# Designing a minibinder against an Actinoplanes Rrf2 regulator

The target was a BadM/Rrf2 family transcriptional regulator from Actinoplanes.

Target sequence: MYVSARTDYAVRAMLSVTVEHPRLVKAATLAAAQEIPLSFLQGILLDLRRAGLLHSHRGVDGGYALARPAEEITVGDVVRAAGGALATVRGLPTTHATYHGAAFGLHDVWVAVEEAIEGVVDHKTLAELSTIKESA

Starting binder: QLIIPRNSPLFRLLMRIYSFIIRLYDRLTDGGDDDDDGDDDDLVEAVLSLLDPNSPADVAFVTSLYLQMRNLMDPVMNQ

Backbone model:
């Protein structure tokens, strides 16, 4: 599994919005907190909104909030919404990995790896992650 | 492959182009909730006037531009 900058920032943004819920969070505030360009974050937020994970509200008092309860949103949901794949073979989804001859059974190995990753990320919710504190 | 210092004029230009494409994509495909009459980029409005949000070809074209720019941003941000 490769966690790109985009995927990492997407999960971080969702956690920040989760902690502030039900208060709206502005894109500029999120971008400043993560020390990334606003445009880069806006592309992430667009993808998260179109995936049904965020609502946006326009205007002076606007911002972003969760579109679904935090206990119903998994880390895997966020990764997929940000355009990330949970596992890839040579940069392509595991479903595209096609093999012939002696290597014919290798496809199923990569599918099983992807399923193992899903077993972790699809069972970790934003709600439970947001309750974990950094100890002193 | 793309090594662009974040404090360079080229980086700022790239971010402006990306912001433009994000706005174009959002407005064309989602109906853009907008009433931001003051939102303001005359170039966005001019390009939108040449596109038809009900045309699958126009939507596919702008979607492809967005996805290509999005894929470009990862190496720029990771260096």
């Amino acid at each position: 599994m490769y966690v790109s900058a985009r995927t990492d920032y997407a999960v971080r943004a969702m956690l920040s919005v989760t902690v502030e819920h039900p208060r709206l969070v502005k894109a500029a505030t999120l971008a400043a907190a993560q020390e990334i360009p606003l445009s880069f974050l806006q592309g992430i937020l667009l993808d998260l909104r179109r995936a049904g994970l965020l609502h946006s509200h326009r205007g002076v008092d606007g911002g972003y909030a969760l579109a679904r309860p935090a206990e119903e949103i998994t880390v895997g949901d966020v990764v997929r919404a940000a355009g990330g794949a949970l596992a890839t073979v040579r940069g392509l989804p595991t479903t595209h990995a096609t093999y012939h001859g002696a290597a014919f059974g290798l496809h199923d190995v990569w599918v099983a790896v992807e399923e193992a990753i899903e077993g972790v990320v699809d069972h970790k919710t934003l709600a439970e992650l947001s309750t974990i504190k950094e100890s002193a | 492959q793309l090594i662009i210092p974040r404090n360079s004029p080229l980086f700022r230009l790239l971010m402006r182009i990306y912001s433009f494409i994000i706005r174009l994509y959002d407005r064309l495909t989602d109906g853009g909730d907008d009433d931001d009459d003051g939102d303001d980029d005359d170039l966005v409005e001019a390009v939108l006037s040449l596109l038809d949000p009900n045309s699958p070809a126009d939507v596919a074209f702008v979607t492809s531009l967005y996805l290509q720019m999005r894929n470009l941003m990862d190496p720029v941000m990771n260096q």

All structures and outcomes here were computed from predictions of the interface, not measured.

Mutant 1 was F11L/R70K/D74S. Binder F11 had rested on target P37, R70 had formed a salt bridge with target D47, and D74 had grazed target S4, R6 and F40. In predicted binding, this was a large step backward from the starting design. No reliable pose emerged, leaving the cause unclear.

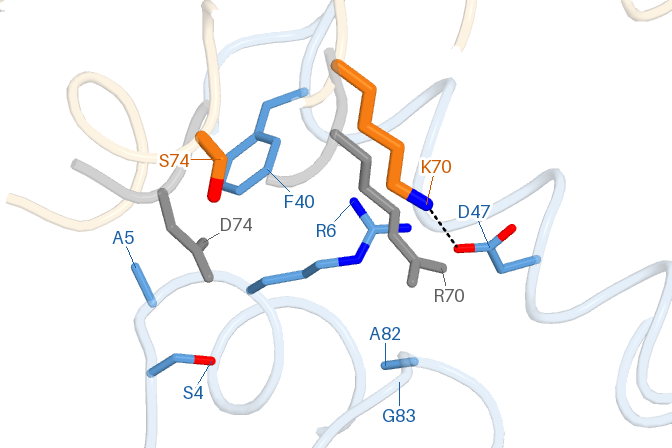
R70K and D74S near target R6, F40 and D47, with old side chains gray, new ones orange and target residues blue. The close-ups each come from a single predicted structure, whose polar contacts are dashed; a bond that most other predictions lack is treated as absent in the text.

Mutant 2 was Y66V/N78I. Binder Y66 had hydrogen-bonded to target R6, D47 and the G43 backbone, while N78 had touched target A5. Modeling suggested that the binder lost affinity. The pose shifted, V66 reached only target L46, and I78 had no stable partner. Losing tyrosine's reach and hydroxyl probably contributed.

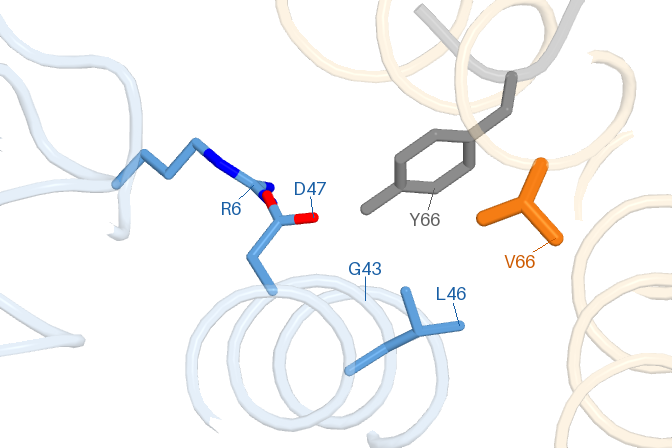
Y66V beside target R6, G43, L46 and D47.

Mutant 3 was I22N/D26G/Y66N. Binder I22 had covered target G43, D26 had paired with target R49, and Y66 had lain against target L46 and D47. The model said these changes greatly weakened the interface. It could not place the binder reliably, perhaps because nonpolar packing and a charge pair were removed together.

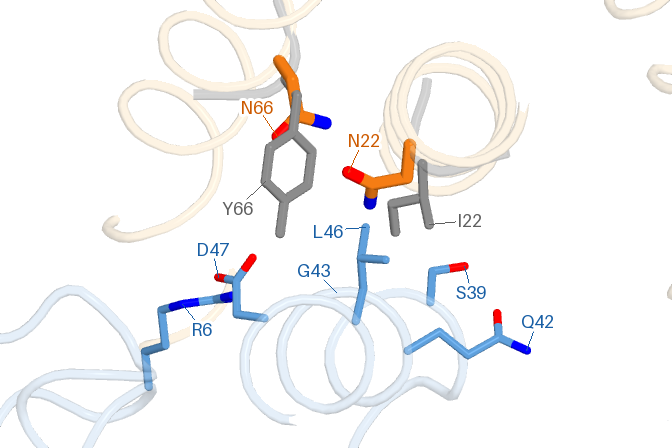
Y66N and I22N, laid onto the earlier pose, near target G43, L46 and D47.

Mutant 4 was T29V/D30N/R70P. These binder residues had made polar contacts with target R50, R49 and D47, respectively. The mutant was predicted to stick worse than the running best. All three links disappeared, and proline may also have strained the binder's third helix.

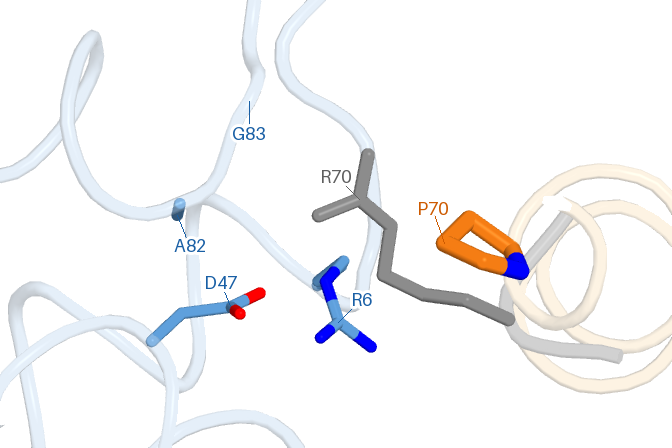
R70P beside target R6 and D47.

Mutant 5, Y66H/R70V, changed two third-helix residues that had engaged target R6 and D47. Once the pair was introduced, the modeled interaction weakened. H66 kept only a hydrogen bond to target D47, and V70 only packing against target R6, so the missing salt bridge and tyrosine contacts were plausible costs.

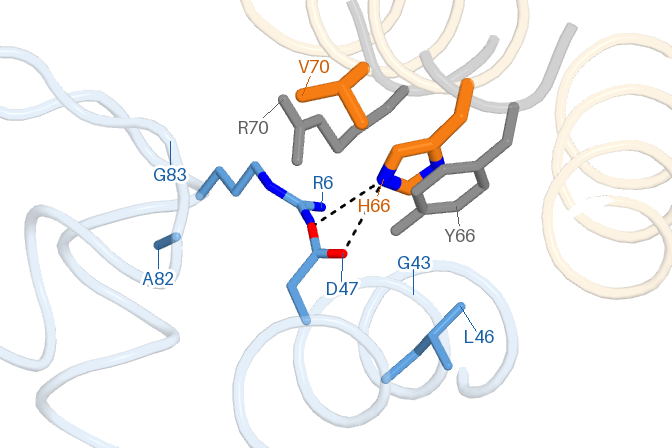
Y66H and V70 from R70V near target R6, G43, L46 and D47.

Mutant 6 was I22N/R70Q. Binder I22, on the first helix, had sat over target G43, and R70 had paired with target D47. Placed in the running best, the changes shifted predicted binding very unfavorably. As with the earlier I22N mutant, the pose was uncertain, hinting that a polar amide suited this spot poorly.

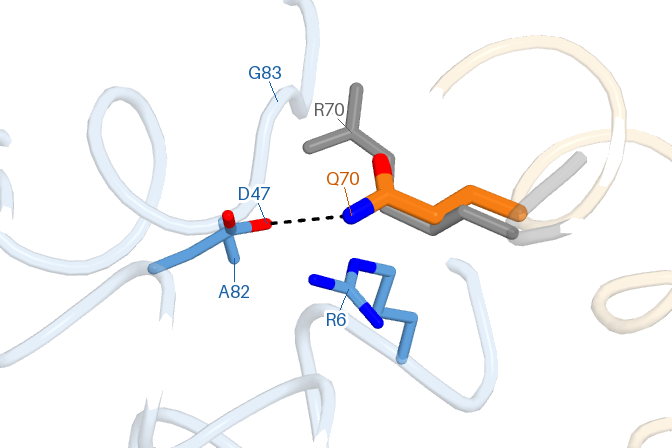
R70Q beside target R6 and D47.

Mutant 7, R70Q/N78M, replaced the binder's partners for target D47 and A5. In predicted binding, it was a step backward. M78 still touched target A5, but Q70 offered target D47 a neutral hydrogen bond, probably a poorer match than a salt bridge. The milder loss further implicated I22N in mutant 6.

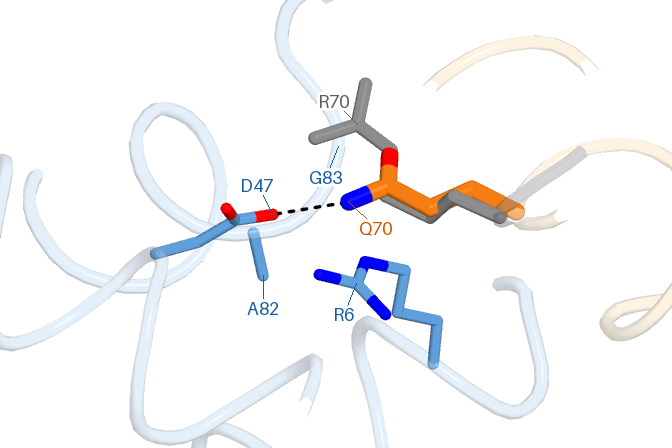
R70Q with target R6, D47 and A82.

Mutant 8 was S19G/D34V/N78D. Binder S19 had brushed target S39 and Q42, D34 had lacked a stable partner, and N78 had touched target A5. Modeling suggested that the binder gained affinity, making this the running best. D78 hydrogen-bonded to target Y2 and the A5 backbone and packed against target S4, while G19 and V34 made little or no contact. A carboxylate is a strong hydrogen-bond acceptor, which may explain the gain, though no change was tested alone.

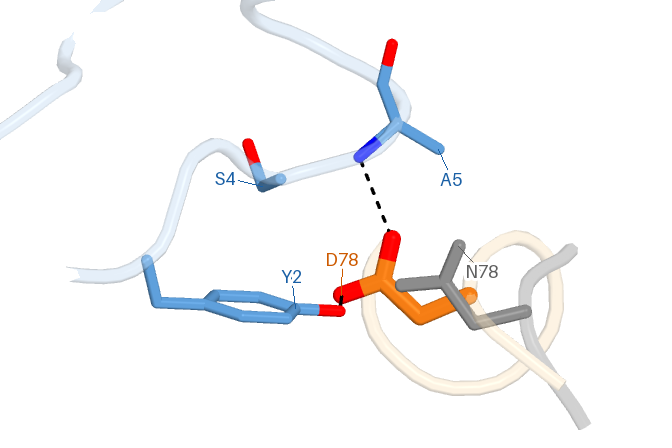
N78D beside target Y2, S4 and A5.

Mutant 9 was I22V/S49A. Binder I22 had lain against target Q42 and G43, while S49, on the second helix, had made no lasting contact. The model said the pair greatly strengthened the interface, and it was carried forward. V22 kept the same partners, and binder T29 moved its hydrogen bonding from target R50 to R49. The smaller valine may have let the helix settle better, though alanine could also have stabilized the fold.

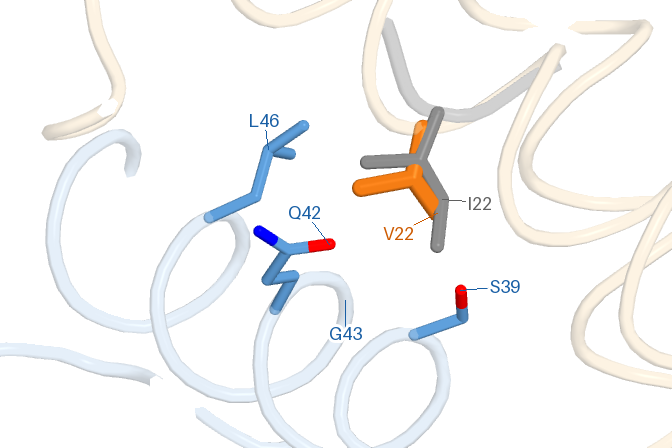
I22V beside target Q42 and G43.

Mutant 10 was G32H/D78L. Binder G32, in a loop, had hydrogen-bonded through its backbone to target S56, and D78 had held target Y2, S4 and A5. This binder was predicted to stick far worse than the running best. H32 still bonded to target S56, but L78 merely grazed target Y2, suggesting that aspartate's lost hydrogen bonds mattered.

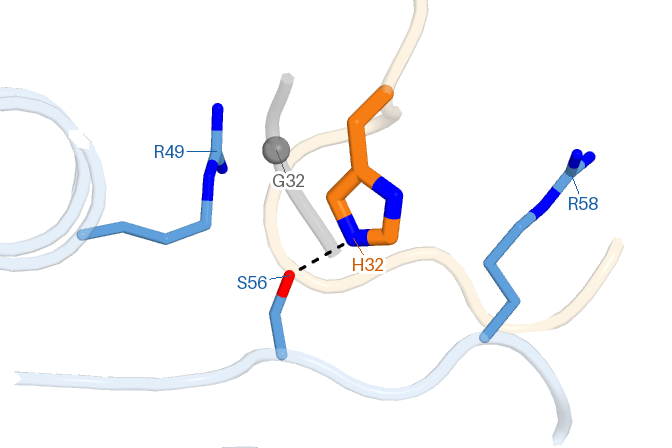
G32H near target R49, S56 and R58, with the old binder laid onto the new pose.

Mutant 11 was G32Q/V59A. Binder G32 had bonded to target S56, while V59 had no regular target partner. With these changes, the modeled interaction weakened. Q32 only brushed target R58, and binder D33 lost its bond to the target A27 backbone. The loop may have needed glycine's flexibility, although V59A could have disturbed the fold.

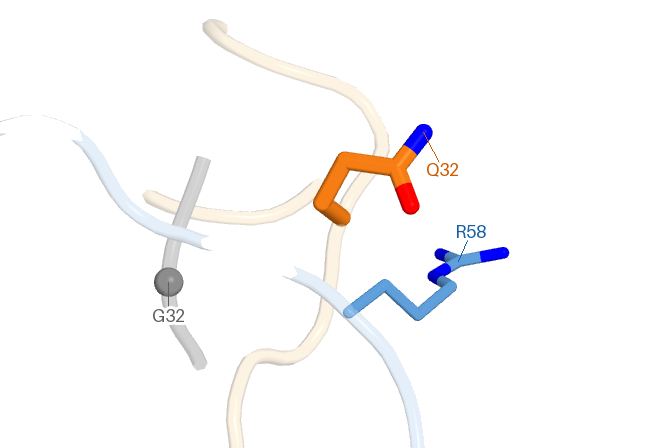
G32Q near target R58, with the old binder laid onto the new pose.

Mutant 12 was D26Y/R70K/D78Q. Binder D26 and R70 had formed salt bridges with target R49 and D47, and D78 had bonded to target Y2 and A5. In the running best, these changes shifted computed binding sharply for the worse. K70 and Q78 preserved their contacts, while Y26 packed against target L46 and R49 without the salt bridge. Removing two negative charges may have hurt against this arginine-rich surface.

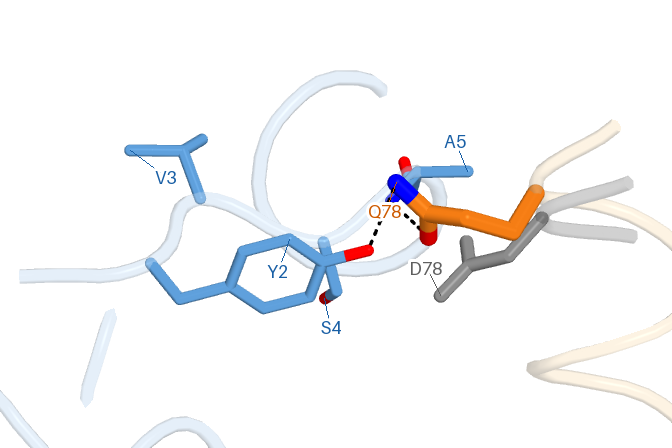
D78Q beside target Y2, S4 and A5.

Mutant 13 was G32V/R70D/D74L. Binder G32 had bonded to target S56, while R70 and D74 had paired with target D47 and R6. In predicted binding, this was a long step backward. V32's backbone bonded to target R49 instead, and L74 kept only packing. D70 paired with target R6 but sat near target D47, probably repelling it.

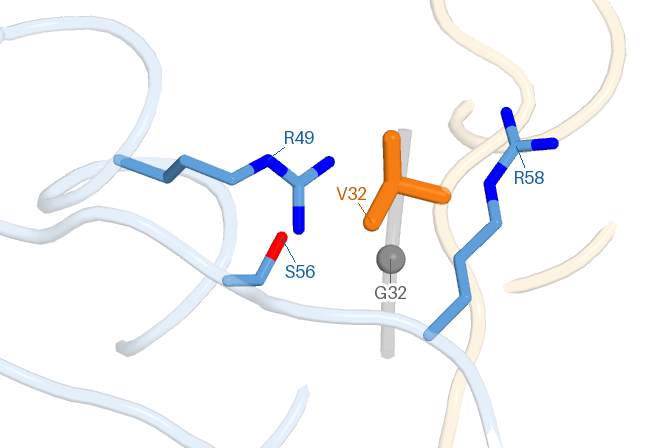
G32V near target R49, S56 and R58, with the old binder laid onto the new pose.

Mutant 14 was V22I/G32D. Binder V22 had covered target Q42 and G43, and G32 had bonded to target S56. Modeling suggested a large loss of affinity. I22 kept both partners, but D32 found no stable contact. A displaced loop and extra bulk on the helix may both have contributed.

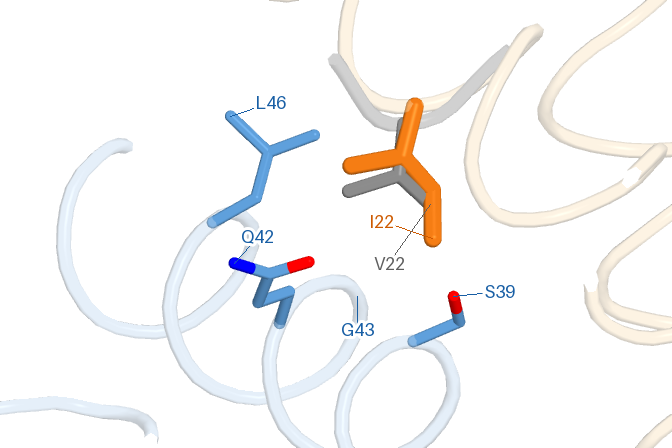
V22I beside target Q42 and G43.

Mutant 15 was V22I/D30L. Binder V22 had touched target Q42 and G43, and D30 had by now paired with target R58. The model said these changes weakened the interface. I22 kept its neighbors, but the pose moved and L30 lay against target R49 and R50. The lost salt bridge was one plausible cause, and isoleucine's size another.

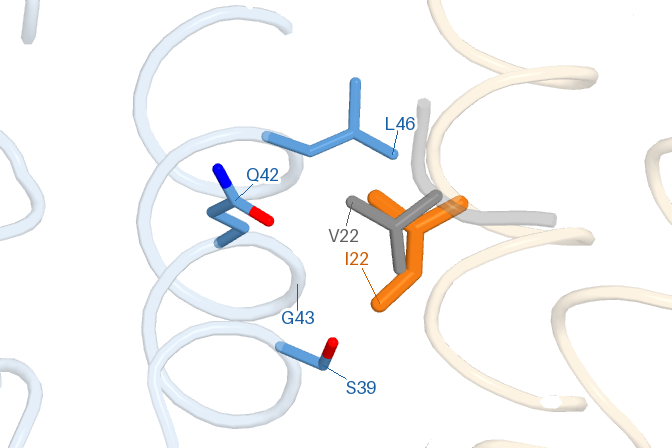
V22I with target S39, Q42, G43 and L46.

Mutant 16 was G32D/D78N. Binder G32 had bonded to target S56, and D78 to target Y2 and A5. Once both were replaced, the predicted interaction weakened greatly. D32 traded its backbone bond for a salt bridge with target R58, while N78 kept both hydrogen bonds. Loop shape, or the charge at binder position 78, probably outweighed the new pairing.

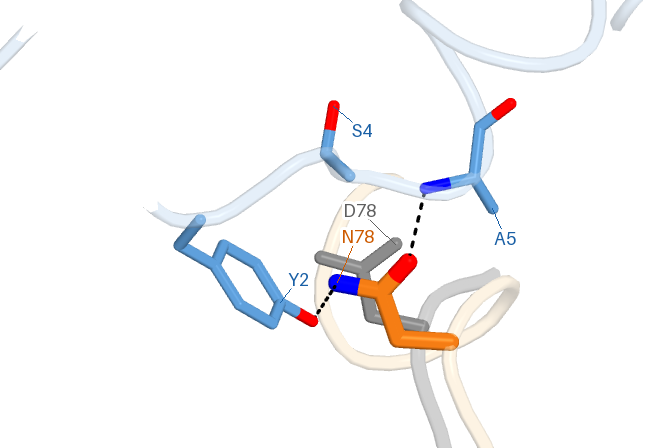
D78N beside target Y2, S4 and A5.

Mutant 17 was D26V/D30S/D33V. Binder D26 and D30 had paired with target R49 and R58, and D33 had nestled among target A27, G59, G63 and Y64. The mutant was predicted to stick far worse than the running best. S30 hydrogen-bonded to both arginines, but the valines made only glancing contacts, suggesting that this basic patch favored acidic partners.

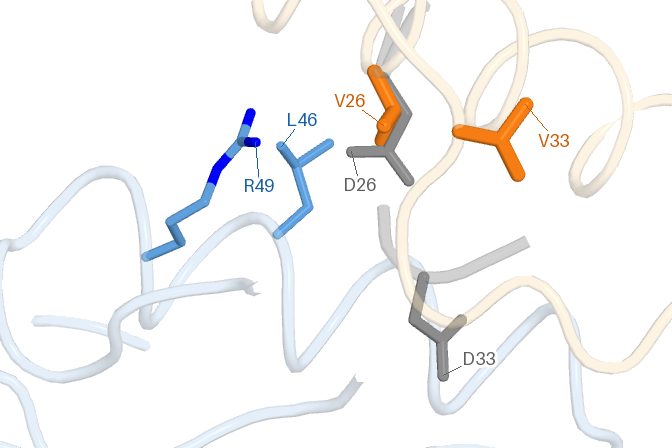
D33V and D26V with target L46 and R49, the old binder laid onto the new pose.

Mutant 18 was D30Y/D33Q/D78M. Binder D30 had paired with target R58, D33 had bonded to target A27 and G59, and D78 to target Y2 and A5. Placed in the running best, the trio shifted predicted binding very unfavorably. Y30 leaned on target R50, Q33 moved to target R49 and S56, and M78 packed without hydrogen bonds. Neutral residues again seemed poor substitutes for aspartates.

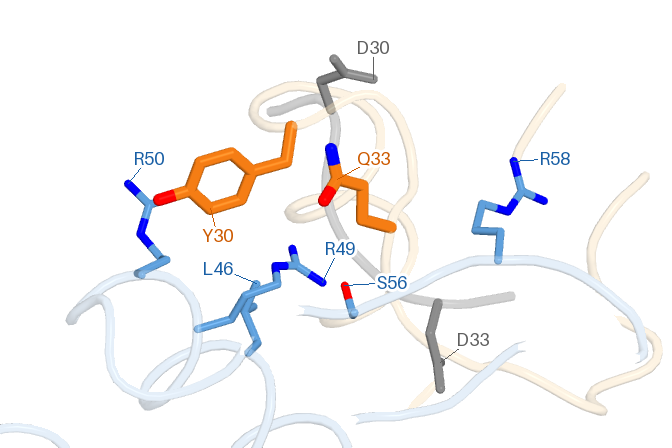
D33Q and D30Y near target R49, R50, S56 and R58, with the old binder laid onto the new pose.

The overall best was mutant 9, carrying S19G/I22V/D34V/S49A/N78D. It had a confidently modeled interface and was predicted to bind far better than the start.

Final binder: QLIIPRNSPLFRLLMRIYGFIVRLYDRLTDGGDVDDDGDDDDLVEAVLALLDPNSPADVAFVTSLYLQMRNLMDPVMDQ

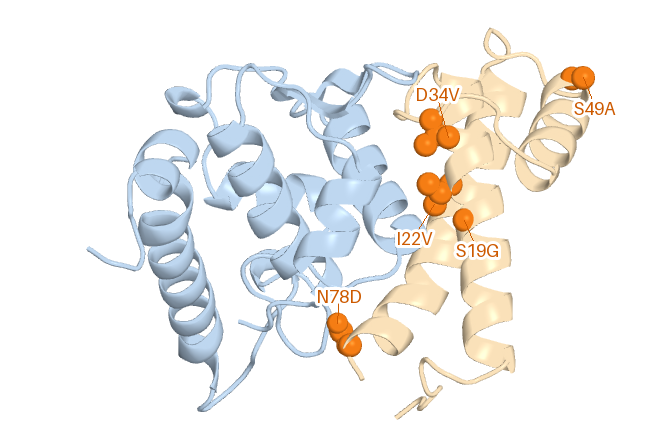
The final complex, with the target pale blue, the binder pale orange and side chains that differ from the start as orange spheres.

The predictions favored a binder that covered target P37 and F40 with nonpolar and aromatic side chains, here F11, M15, Y18, M73 and M77, and set a compact valine at position 22 against target Q42 and G43. Around that core, they favored binder Y66 and R70 facing target D47, and aspartates at 26, 30 and 74 facing target R49, R58 and R6. Binder G32 and D33 secured the loop through backbone hydrogen bonds, while D78 held the target's N-terminus.

Because changes always came in groups, each preference remained an inference. On that basis, the predictions argued against asparagine at binder position 22, smaller residues at 66, losing the positive charge at 70, adding a side chain at 32, and neutralizing the interface aspartates.